# Antibody substitutions against Mediator subunit 21

The starting design is an antibody Fv modelled against a helical, largely acidic surface of Mediator of RNA polymerase II transcription subunit 21 from Hypocreomycetidae.

Target: MSFEGLQERLTALQETTSQLQELIDRLHNLTFQPGSVPLGGPDDDNVGTELSAEISQILREEEDELELLQEEVEDIRSGRPGSETEHTKTRLKDGLERLQQELKSLQGFAQLAAQL

Starting design: VH: QVQLVQSGSEVKKPGASVKVSCKASGYTFGLRGTSWVRQAPGQGLEWMGWINPQTGKTKYGNNLQGRVTVTTDTSTATAYMEVRSLTSDDTAVYYCARGGIFFPGGTTLVWGQGTLVTVSS VL: DVVMTQSPLSLPVTLGQPASISCRSSQSLALKKRHTYLNWFQQRPGQSPRRLIYKGSERASGVPDRFSGSGSGTTFTLKISRVEAEDVGIYYCMQGFTTPPTFGQGTKVEIK

This is the structural model for those sequences.
């Protein structure tokens, strides 16, 4: 896959991660607002339970995609030191590593919010 | 609950176009891709296309010769598929399915009920 | 495109007996670390397909444990340990990682 294609996938991951933060914030607000709707009630509003499940599923898909991108970037042959190819490969690796740390943090946030 | 509800059946003449809608509910539409798959009578499944509503990125089947366009309307949580220059070979049931976020074959596929499109002279 | 080849295409079975469906891919679906993007779908008469198996061997939610998937690389198998009347229908394998995703031809399971 071309560097341009890999960058597009990284950008899509970053945008999805930003939207996921908004979903986690919404889940958090459902559990801490006075008079909020109870989570998981039978036959009634399951908004919190469904939102938590959706967040977990998105996190799982993001982790899978991140792992694939890391594998594809590692498979790119290194260019000469200082070349545009080597610079681009290093930039992609750094971006993926930062995103991996961000997803780990969001997983923790999502688990905490779901338990409250 | 995740649900995909498609528009009703259609009868078309050769050379016409058809546009099928797929209304989604029970998930965050903007964070999921939508795939389209068709099934000719008595035949197997053929993947047609996919769209990521967040980025607008699309992918299409190689044998569709540029006749298919997939789109979304995030404000109504609806995906659309249009097939142009119809022939009798396009007679099929057309399905939408919730696809993966980042590529067409992602992990979770929930299917719509199908839309029969009949092309006859 | 990755070609998915199913056998048999028609499978008459006796109630309560096991059934086995094979799917072969024209290229390996194994990834370096852990993923096999192979799915099995069931389509009952007059219904939309539903997913039975994903990632080669993981049962989807609500799928009875008499269904199992196995295999790796290019060869995959769906097994039904004890066929029930409700299992009648057409079964499809699909590879879902490359573009386009591609399906096998389908295997029609009937009670004989």
């Amino acid at each position: 896959m071309s560097f341009e294609g890999l960058q597009e996938r990284l950008t899509a991951l970053q945008e999805t991660t930003s939207q996921l933060q908004e979903l986690i914030d919404r889940l958090h607000n459902l559990t801490f607002q006075p008079g909020s709707v109870p989570l998981g009630g039978p036959d009634d509003d399951n908004v919190g339970t469904e939102l938590s499940a959706e967040i977990s599923q998105i996190l799982r898909e993001e982790e899978d995609e991140l792992e694939l991108l890391q594998e594809e970037v590692e498979d790119i042959r290194s260019g000469r030191p200082g070349s545009e190819t080597e610079h681009t490969k290093t930039r992609l690796k750094d971006g993926l590593e930062r995103l991996q740390q961000e997803l780990k943090s969001l997983q923790g946030f999502a688990q905490l919010a779901a338990q409250l | 609950q995740v649900q995909l509800v498609q528009s009703g059946s259609e009868v078309k003449k050769p050379g016409a176009s058809v546009k099928v809608s797929c209304k989604a509910s029970g998930y965050t539409f903007g964070l999921r891709g939508t795939s389209w798959v068709r099934q000719a009578p008595g035949q197997g499944l053929e993947w047609m296309g996919w769209i990521n509503p967040q980025t607008g990125k699309t992918k299409y089947g190689n044998n569709l010769q540029g006749r298919v366009t997939v789109t979304t309307d995030t404000s109504t949580a609806t995906a659309y598929m249009e097939v142009r220059s119809l022939t009798s070979d396009d007679t099929a049931v057309y399905y939408c399915a919730r696809g993966g976020i980042f590529f067409p074959g992602g992990t979770t596929l929930v299917w719509g009920q199908g839309t029969l499109v009949t092309v006859s002279s | 495109d990755v070609v998915m080849t199913q056998s048999p295409l028609s499978l008459p079975v006796t109630l309560g007996q096991p059934a086995s469906i094979s799917c072969r891919s024209s290229q390996s679906l194994a990834l370096k670390k852990r993923h096999t993007y192979l799915n099995w779908f069931q389509q009952r008469p007059g219904q939309s397909p539903r997913r039975l198996i994903y990632k080669g061997s993981e049962r989807a939610s609500g799928v009875p444990d008499r269904f199992s998937g196995s295999g790796s690389g290019t060869t995959f198998t769906l097994k039904i340990s004890r066929v029930e009347a409700e299992d009648v229908g057409i079964y499809y394998c699909m590879q879902g990682f490359t573009t386009p995703p591609t399906f096998g031809q389908g295997t029609k399971v009937e009670i004989k």

Numbering is sequential along each chain. Binder residues are marked VH or VL, and unmarked residues belong to the target. All structures and binding changes here are computed, and none is confirmed by measurement.

VH Leu31 rests on Gln19, Leu23 and Ile58, while VH Phe102 lies against Ala12, Leu13, Thr16, Glu62 and Glu65. Basic residues on both chains pair with Glu61, Asp64, Glu67 and Asp75. This design is the current lead until a mutant improves on it.

## Mutant 1

Is VH p.Thr28Ile with VH p.Thr107Gly neutral for binding?

Prediction: Yes, roughly, so the current lead stays. VH Ile28 trades hydrogen bonds to Glu54 for packing on Leu51 and Glu54, and VH position 107 remains marginal. VH Ile101 loses its contacts while VH Arg32 gains a salt bridge to Glu54, so gains and losses may cancel.

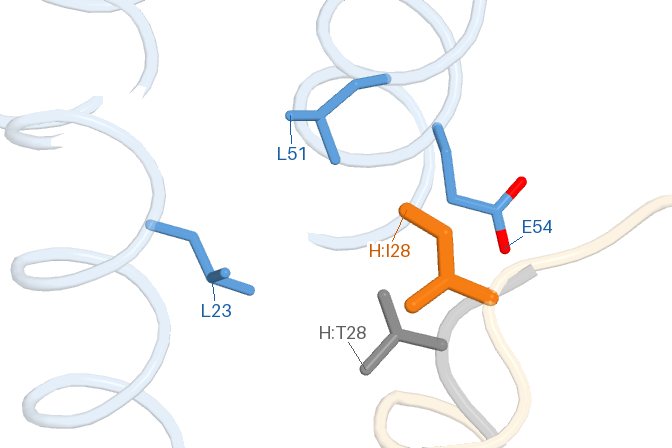
VH p.Thr28Ile (old side chain gray, new orange) beside the target's Leu23, Leu51 and Glu54 (blue). Dashes in these pictures mark polar contacts in a single prediction; the text counts only contacts that most of the models share.

## Mutant 2

Suppose VH p.Leu31Ile and VH p.Phe102Tyr are introduced. What happens to binding?

Prediction: It probably weakens, and the pair is dropped. No reliable pose emerges. Both original residues pack against the target, so altered branching or an added hydroxyl may spoil a close fit.

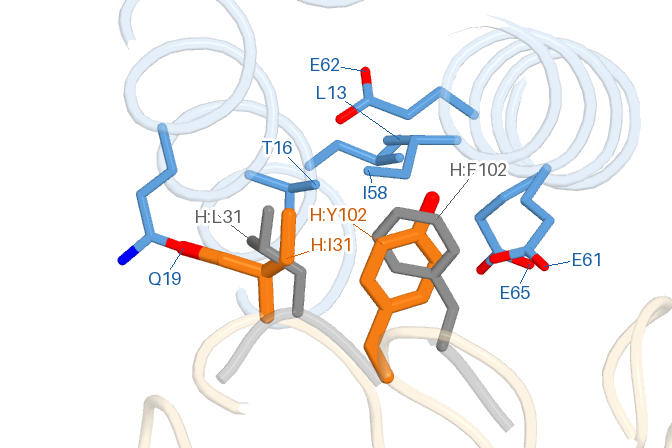
VH p.Leu31Ile and VH p.Phe102Tyr with Leu13, Thr16, Gln19 and Ile58.

## Mutant 3

What is the likely effect of VH p.Arg32Glu with VH p.Phe102Lys?

Prediction: Likely a large loss, so neither is kept. The pose is uncertain, but an acid replacing the salt-bridge partner of Glu61 could be repelled, and lysine lacks the broad nonpolar face of VH Phe102.

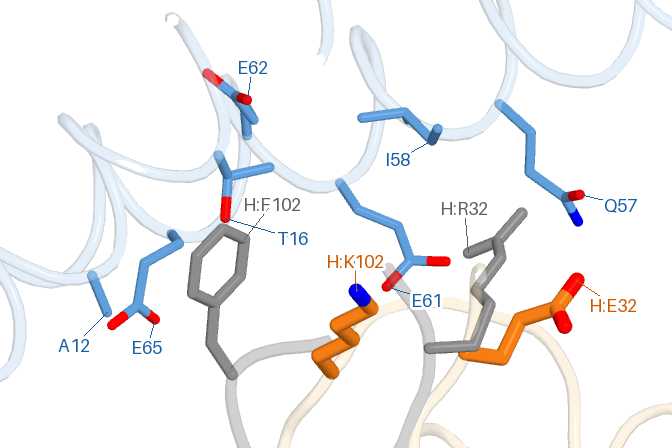
VH p.Arg32Glu and VH p.Phe102Lys, laid onto the earlier pose, with Thr16, Gln57 and Glu61.

## Mutant 4

Is VH p.Arg32Trp with VH p.Leu109Asp a neutral change?

Prediction: No, it is beneficial, and this becomes the current lead. VH Trp32 gives up the Glu61 salt bridge but packs on Glu54, Gln57 and Ile58 and hydrogen-bonds to Glu54. VH Asp109 hydrogen-bonds to Gln57, where leucine has no steady contact. Either substitution could drive the gain.

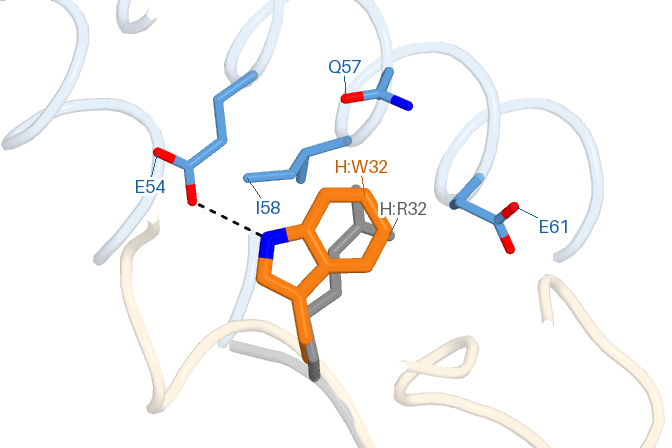
VH p.Arg32Trp with Glu54, Gln57, Ile58 and Glu61.

## Mutant 5

What would VH p.Tyr27Thr and VH p.Trp32Thr do to binding?

Prediction: It would probably weaken sharply, so the current lead stands. VH Thr32 seems too short to replace the indole's packing and hydrogen bond. VH position 27 only grazes the target before and after, though its ring may support CDR-H1.

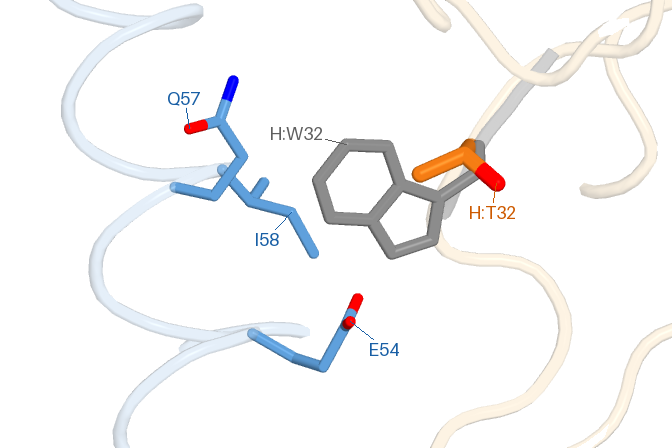
VH p.Trp32Thr with Glu54, Gln57 and Ile58.

## Mutant 6

What is the likely effect of VH p.Leu31Pro with VH p.Thr107Asp?

Prediction: Likely a large loss, and both are discarded. With no dependable pose, the causes are conjecture. Proline may disrupt the packing of VH Leu31 on Gln19 and Ile58, and aspartate puts negative charge where VH Thr107 now hydrogen-bonds to Glu61.

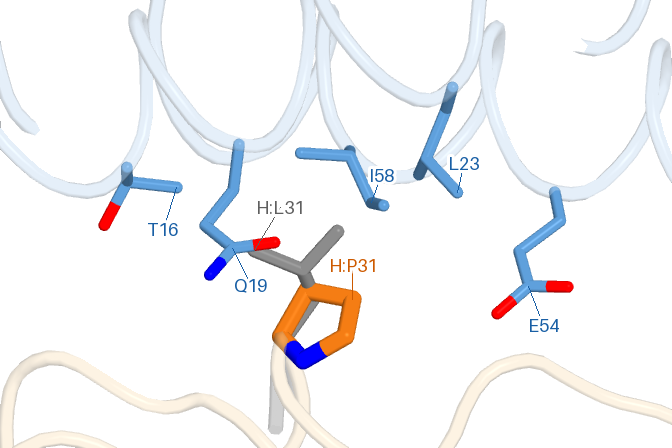
VH p.Leu31Pro with Gln19, Leu23 and Ile58.

## Mutant 7

Is VH p.Tyr27Thr with VH p.Asp109Tyr neutral?

Prediction: No, it is strongly detrimental and is not kept. VH Tyr109 loses the Gln57 hydrogen bond. VH Thr27 still only brushes Glu54, but VH Trp32 stops packing there. Mutant 5 shares p.Tyr27Thr, which suggests, without isolating it, a supporting role for VH Tyr27.

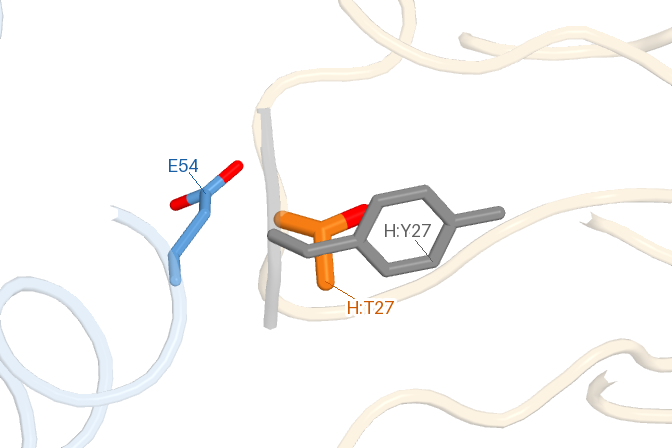
VH p.Tyr27Thr with Glu54.

## Mutant 8

Suppose VH p.Leu31Ala and VH p.Thr107His are introduced. How does binding respond?

Prediction: It probably falls steeply, leaving the current lead in place. The complex cannot be placed reliably. Alanine may be too small to cover Gln19 and Ile58, and histidine may not reproduce threonine's hydrogen bond to Glu61.

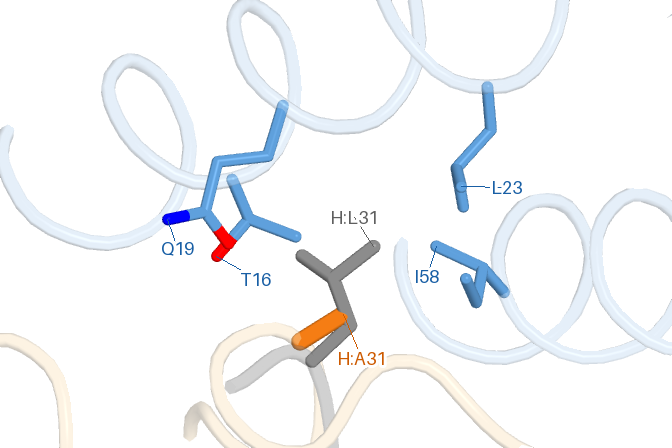
VH p.Leu31Ala with Thr16, Gln19, Leu23 and Ile58.

## Mutant 9

What is the likely effect of VH p.Gly100Glu with VH p.Phe103Val?

Prediction: Likely a large loss, so the pair is dropped. VH Glu100 brings a like charge close to Glu61, and the hydrogen bond from VH Thr107 to Glu61 disappears. Repulsion is a plausible cause, since VH position 103 makes only glancing contact with either side chain.

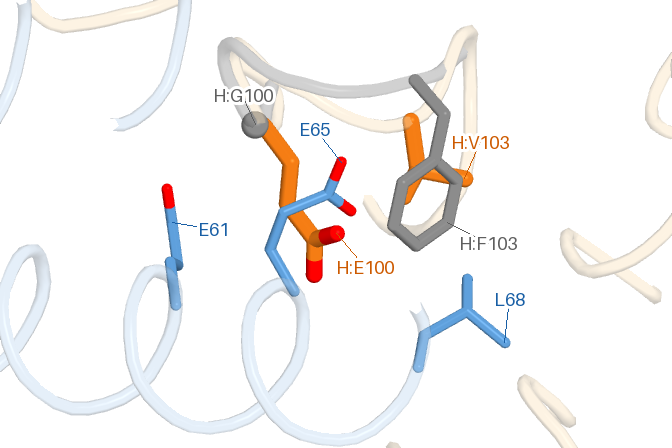
VH p.Gly100Glu and VH p.Phe103Val with Glu61, Glu65 and Leu68.

## Mutant 10

Is VH p.Gly30Ser with VH p.Thr107Arg neutral?

Prediction: No, it is detrimental, and neither carries forward. VH Ser30 gains a hydrogen bond to Gln19, and VH Arg107 replaces a hydrogen bond to Glu61 with packing and a salt bridge. VH Asp109 loses its bond to Gln57, but the contacts do not clearly explain the decline.

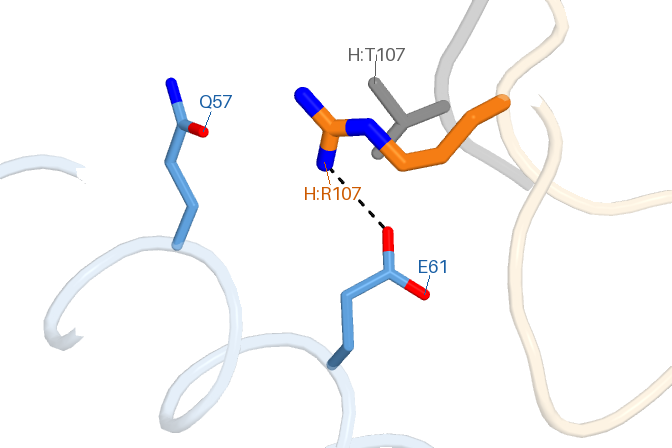
VH p.Thr107Arg with Gln57 and Glu61.

## Mutant 11

What would VH p.Gly100His and VH p.Thr107Gly do to binding?

Prediction: It would probably weaken greatly, so the current lead stays. No trustworthy pose results. Histidine may crowd the space beside Glu61, while glycine removes the hydroxyl bonded to it. Mutant 1 tolerates VH Gly107, but in a design lacking that bond.

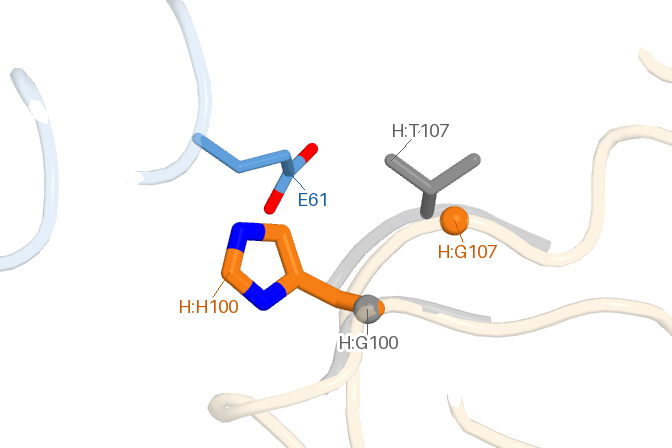
VH p.Gly100His and VH p.Thr107Gly, laid onto the earlier pose, with Glu61.

## Mutant 12

What is the likely effect of VH p.Asp109Ser with VL p.His35Phe?

Prediction: Likely a large loss, and both are set aside. The pose is unresolved. Serine may fall short of Gln57. VL His35 packs on Asp64 and Leu68 and hydrogen-bonds to Glu67, a bond that a phenyl ring cannot make.

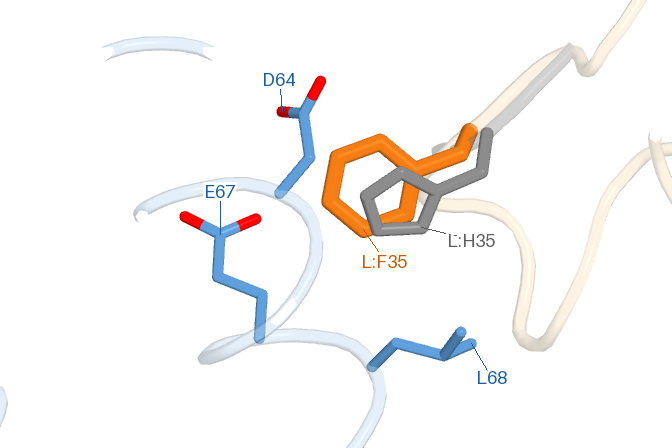
VL p.His35Phe with Asp64, Glu67 and Leu68.

## Mutant 13

Is VH p.Phe103Pro with VL p.Lys32Gly neutral?

Prediction: No, it is detrimental and is dropped. Both original side chains only skim the target. VH Pro103 gains a backbone hydrogen bond to Arg9, but VH Phe102 loses packing on Thr16, Glu61 and Glu62, perhaps because proline reshapes CDR-H3. VL Gly32 also removes a positive charge near Glu71 and Asp75.

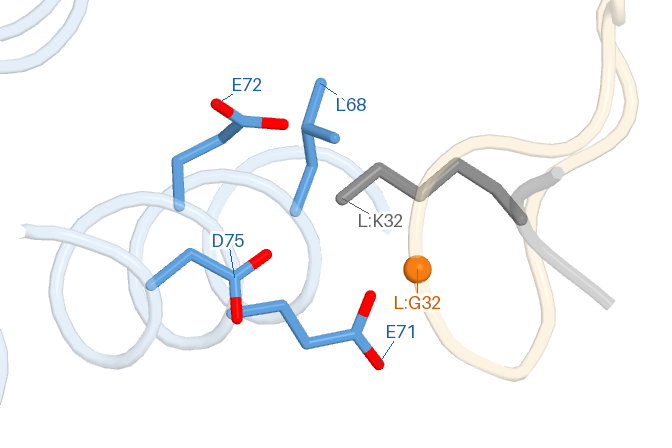
VL p.Lys32Gly with Glu71, Glu72 and Asp75.

## Mutant 14

Suppose VH p.Gln54Arg and VH p.Gly100Ser are introduced. What happens to binding?

Prediction: It likely improves, making this the current lead. Where glutamine now makes only faint contact, VH Arg54 forms a salt bridge with Glu15 and a hydrogen bond to Thr16. VH Ser100, like glycine, just grazes Glu61. The contacts point to arginine, though neither substitution is tested alone.

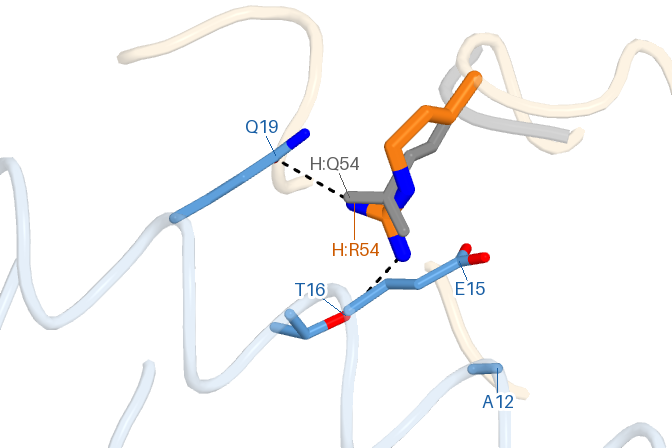
VH p.Gln54Arg with Glu15, Thr16 and Gln19.

## Mutant 15

What is the likely effect of VL p.Tyr37Leu with VL p.Tyr54Lys?

Prediction: Likely no real change, so the current lead remains. The tyrosines sit at the fringe, by Asp64 and Arg60 respectively. VL Leu37 has no steady contact, VL Lys54 puts a like charge near Arg60, and VH Asp109 loses its Gln57 bond, all at little apparent cost.

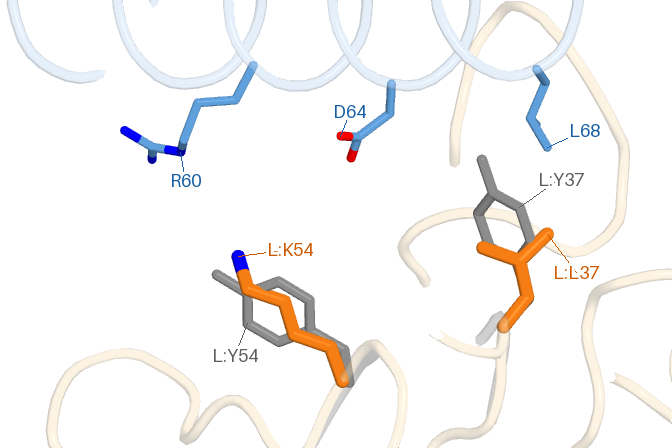
VL p.Tyr37Leu and VL p.Tyr54Lys with Arg60 and Asp64.

## Mutant 16

Is VH p.Phe103Tyr with VL p.His35Lys neutral?

Prediction: Yes, about neutral, and it is not adopted. VL Lys35 exchanges a hydrogen bond to Glu67 for salt bridges with Asp64 and Glu67, while VH Tyr103 loses a faint contact with Glu65. The salt bridges may barely repay the cost of displacing water.

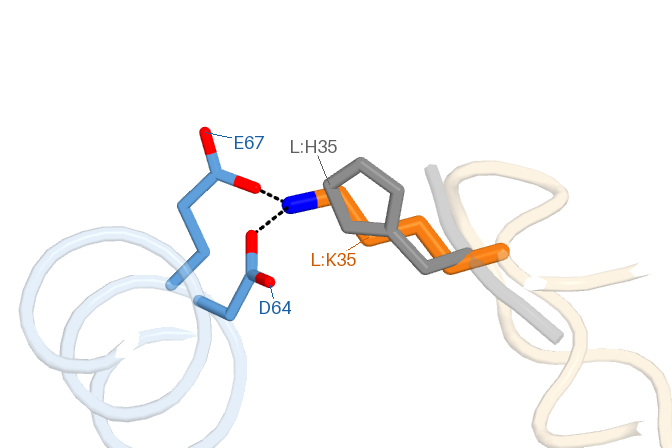
VL p.His35Lys with Asp64 and Glu67.

## Mutant 17

What would VH p.Pro104Ile and VL p.Leu31Arg do to binding?

Prediction: It would likely improve, and this becomes the current lead. Proline has no steady contact, whereas VH Ile104 packs on Glu61, Asp64, Glu65 and Leu68. VH Ser100 gains a hydrogen bond to Glu61, although VH Arg54 loses its bonds to Glu15 and Thr16. VL Arg31 loses leucine's light touch on Leu68 and Glu71. The new packing is a plausible cause, but the added positive charge may also help.

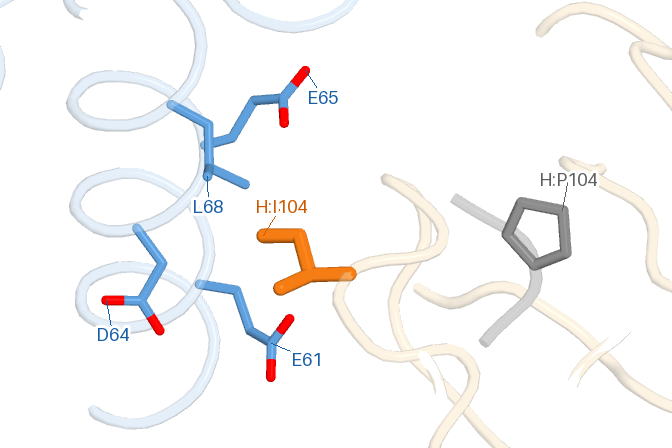
VH p.Pro104Ile, with the old binder laid onto the new pose, beside Glu61, Asp64, Glu65 and Leu68.

## The final design

Mutant 17 is the best overall, with a confidently modelled interface and predicted binding far better than the start. It carries VH p.Arg32Trp, p.Gln54Arg, p.Gly100Ser, p.Pro104Ile and p.Leu109Asp, plus VL p.Leu31Arg.

Final design: VH: QVQLVQSGSEVKKPGASVKVSCKASGYTFGLWGTSWVRQAPGQGLEWMGWINPRTGKTKYGNNLQGRVTVTTDTSTATAYMEVRSLTSDDTAVYYCARGSIFFIGGTTDVWGQGTLVTVSS VL: DVVMTQSPLSLPVTLGQPASISCRSSQSLARKKRHTYLNWFQQRPGQSPRRLIYKGSERASGVPDRFSGSGSGTTFTLKISRVEAEDVGIYYCMQGFTTPPTFGQGTKVEIK

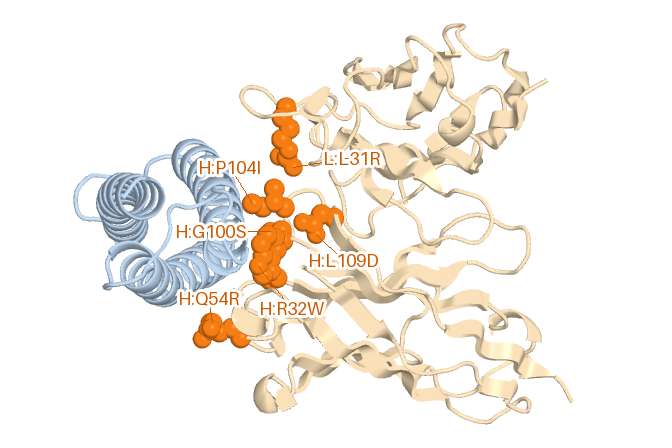
The whole final complex, target pale blue and binder pale orange, with side chains that differ from the start as orange spheres.

## What this target wants

Substitutions come in pairs, so single-position preferences are inferences. Despite the acidic surface, the predictions favor hydrophobic packing from VH: Leu31 against Gln19, Leu23 and Ile58; Trp32 against Glu54, Gln57 and Ile58; Phe102 against Leu13, Thr16 and Glu62; and Ile104 against Glu65 and Leu68.

Around this core they favor a small, uncharged residue at VH position 100 beside Glu61, aspartate at VH position 109 facing Gln57, and a polar or basic residue at VL position 35. VL Arg34 and VL Lys55 supply salt bridges to Glu71 and Asp64, though extra salt bridges do not reliably improve predicted binding.

The predictions argue against placing acids near Glu61, bulk at VH position 100 or proline at VH position 103, and against shrinking VH Tyr27 or VH Trp32. Every tested mutant that replaces VH Leu31 or VH Phe102, even conservatively, is predicted to bind more weakly.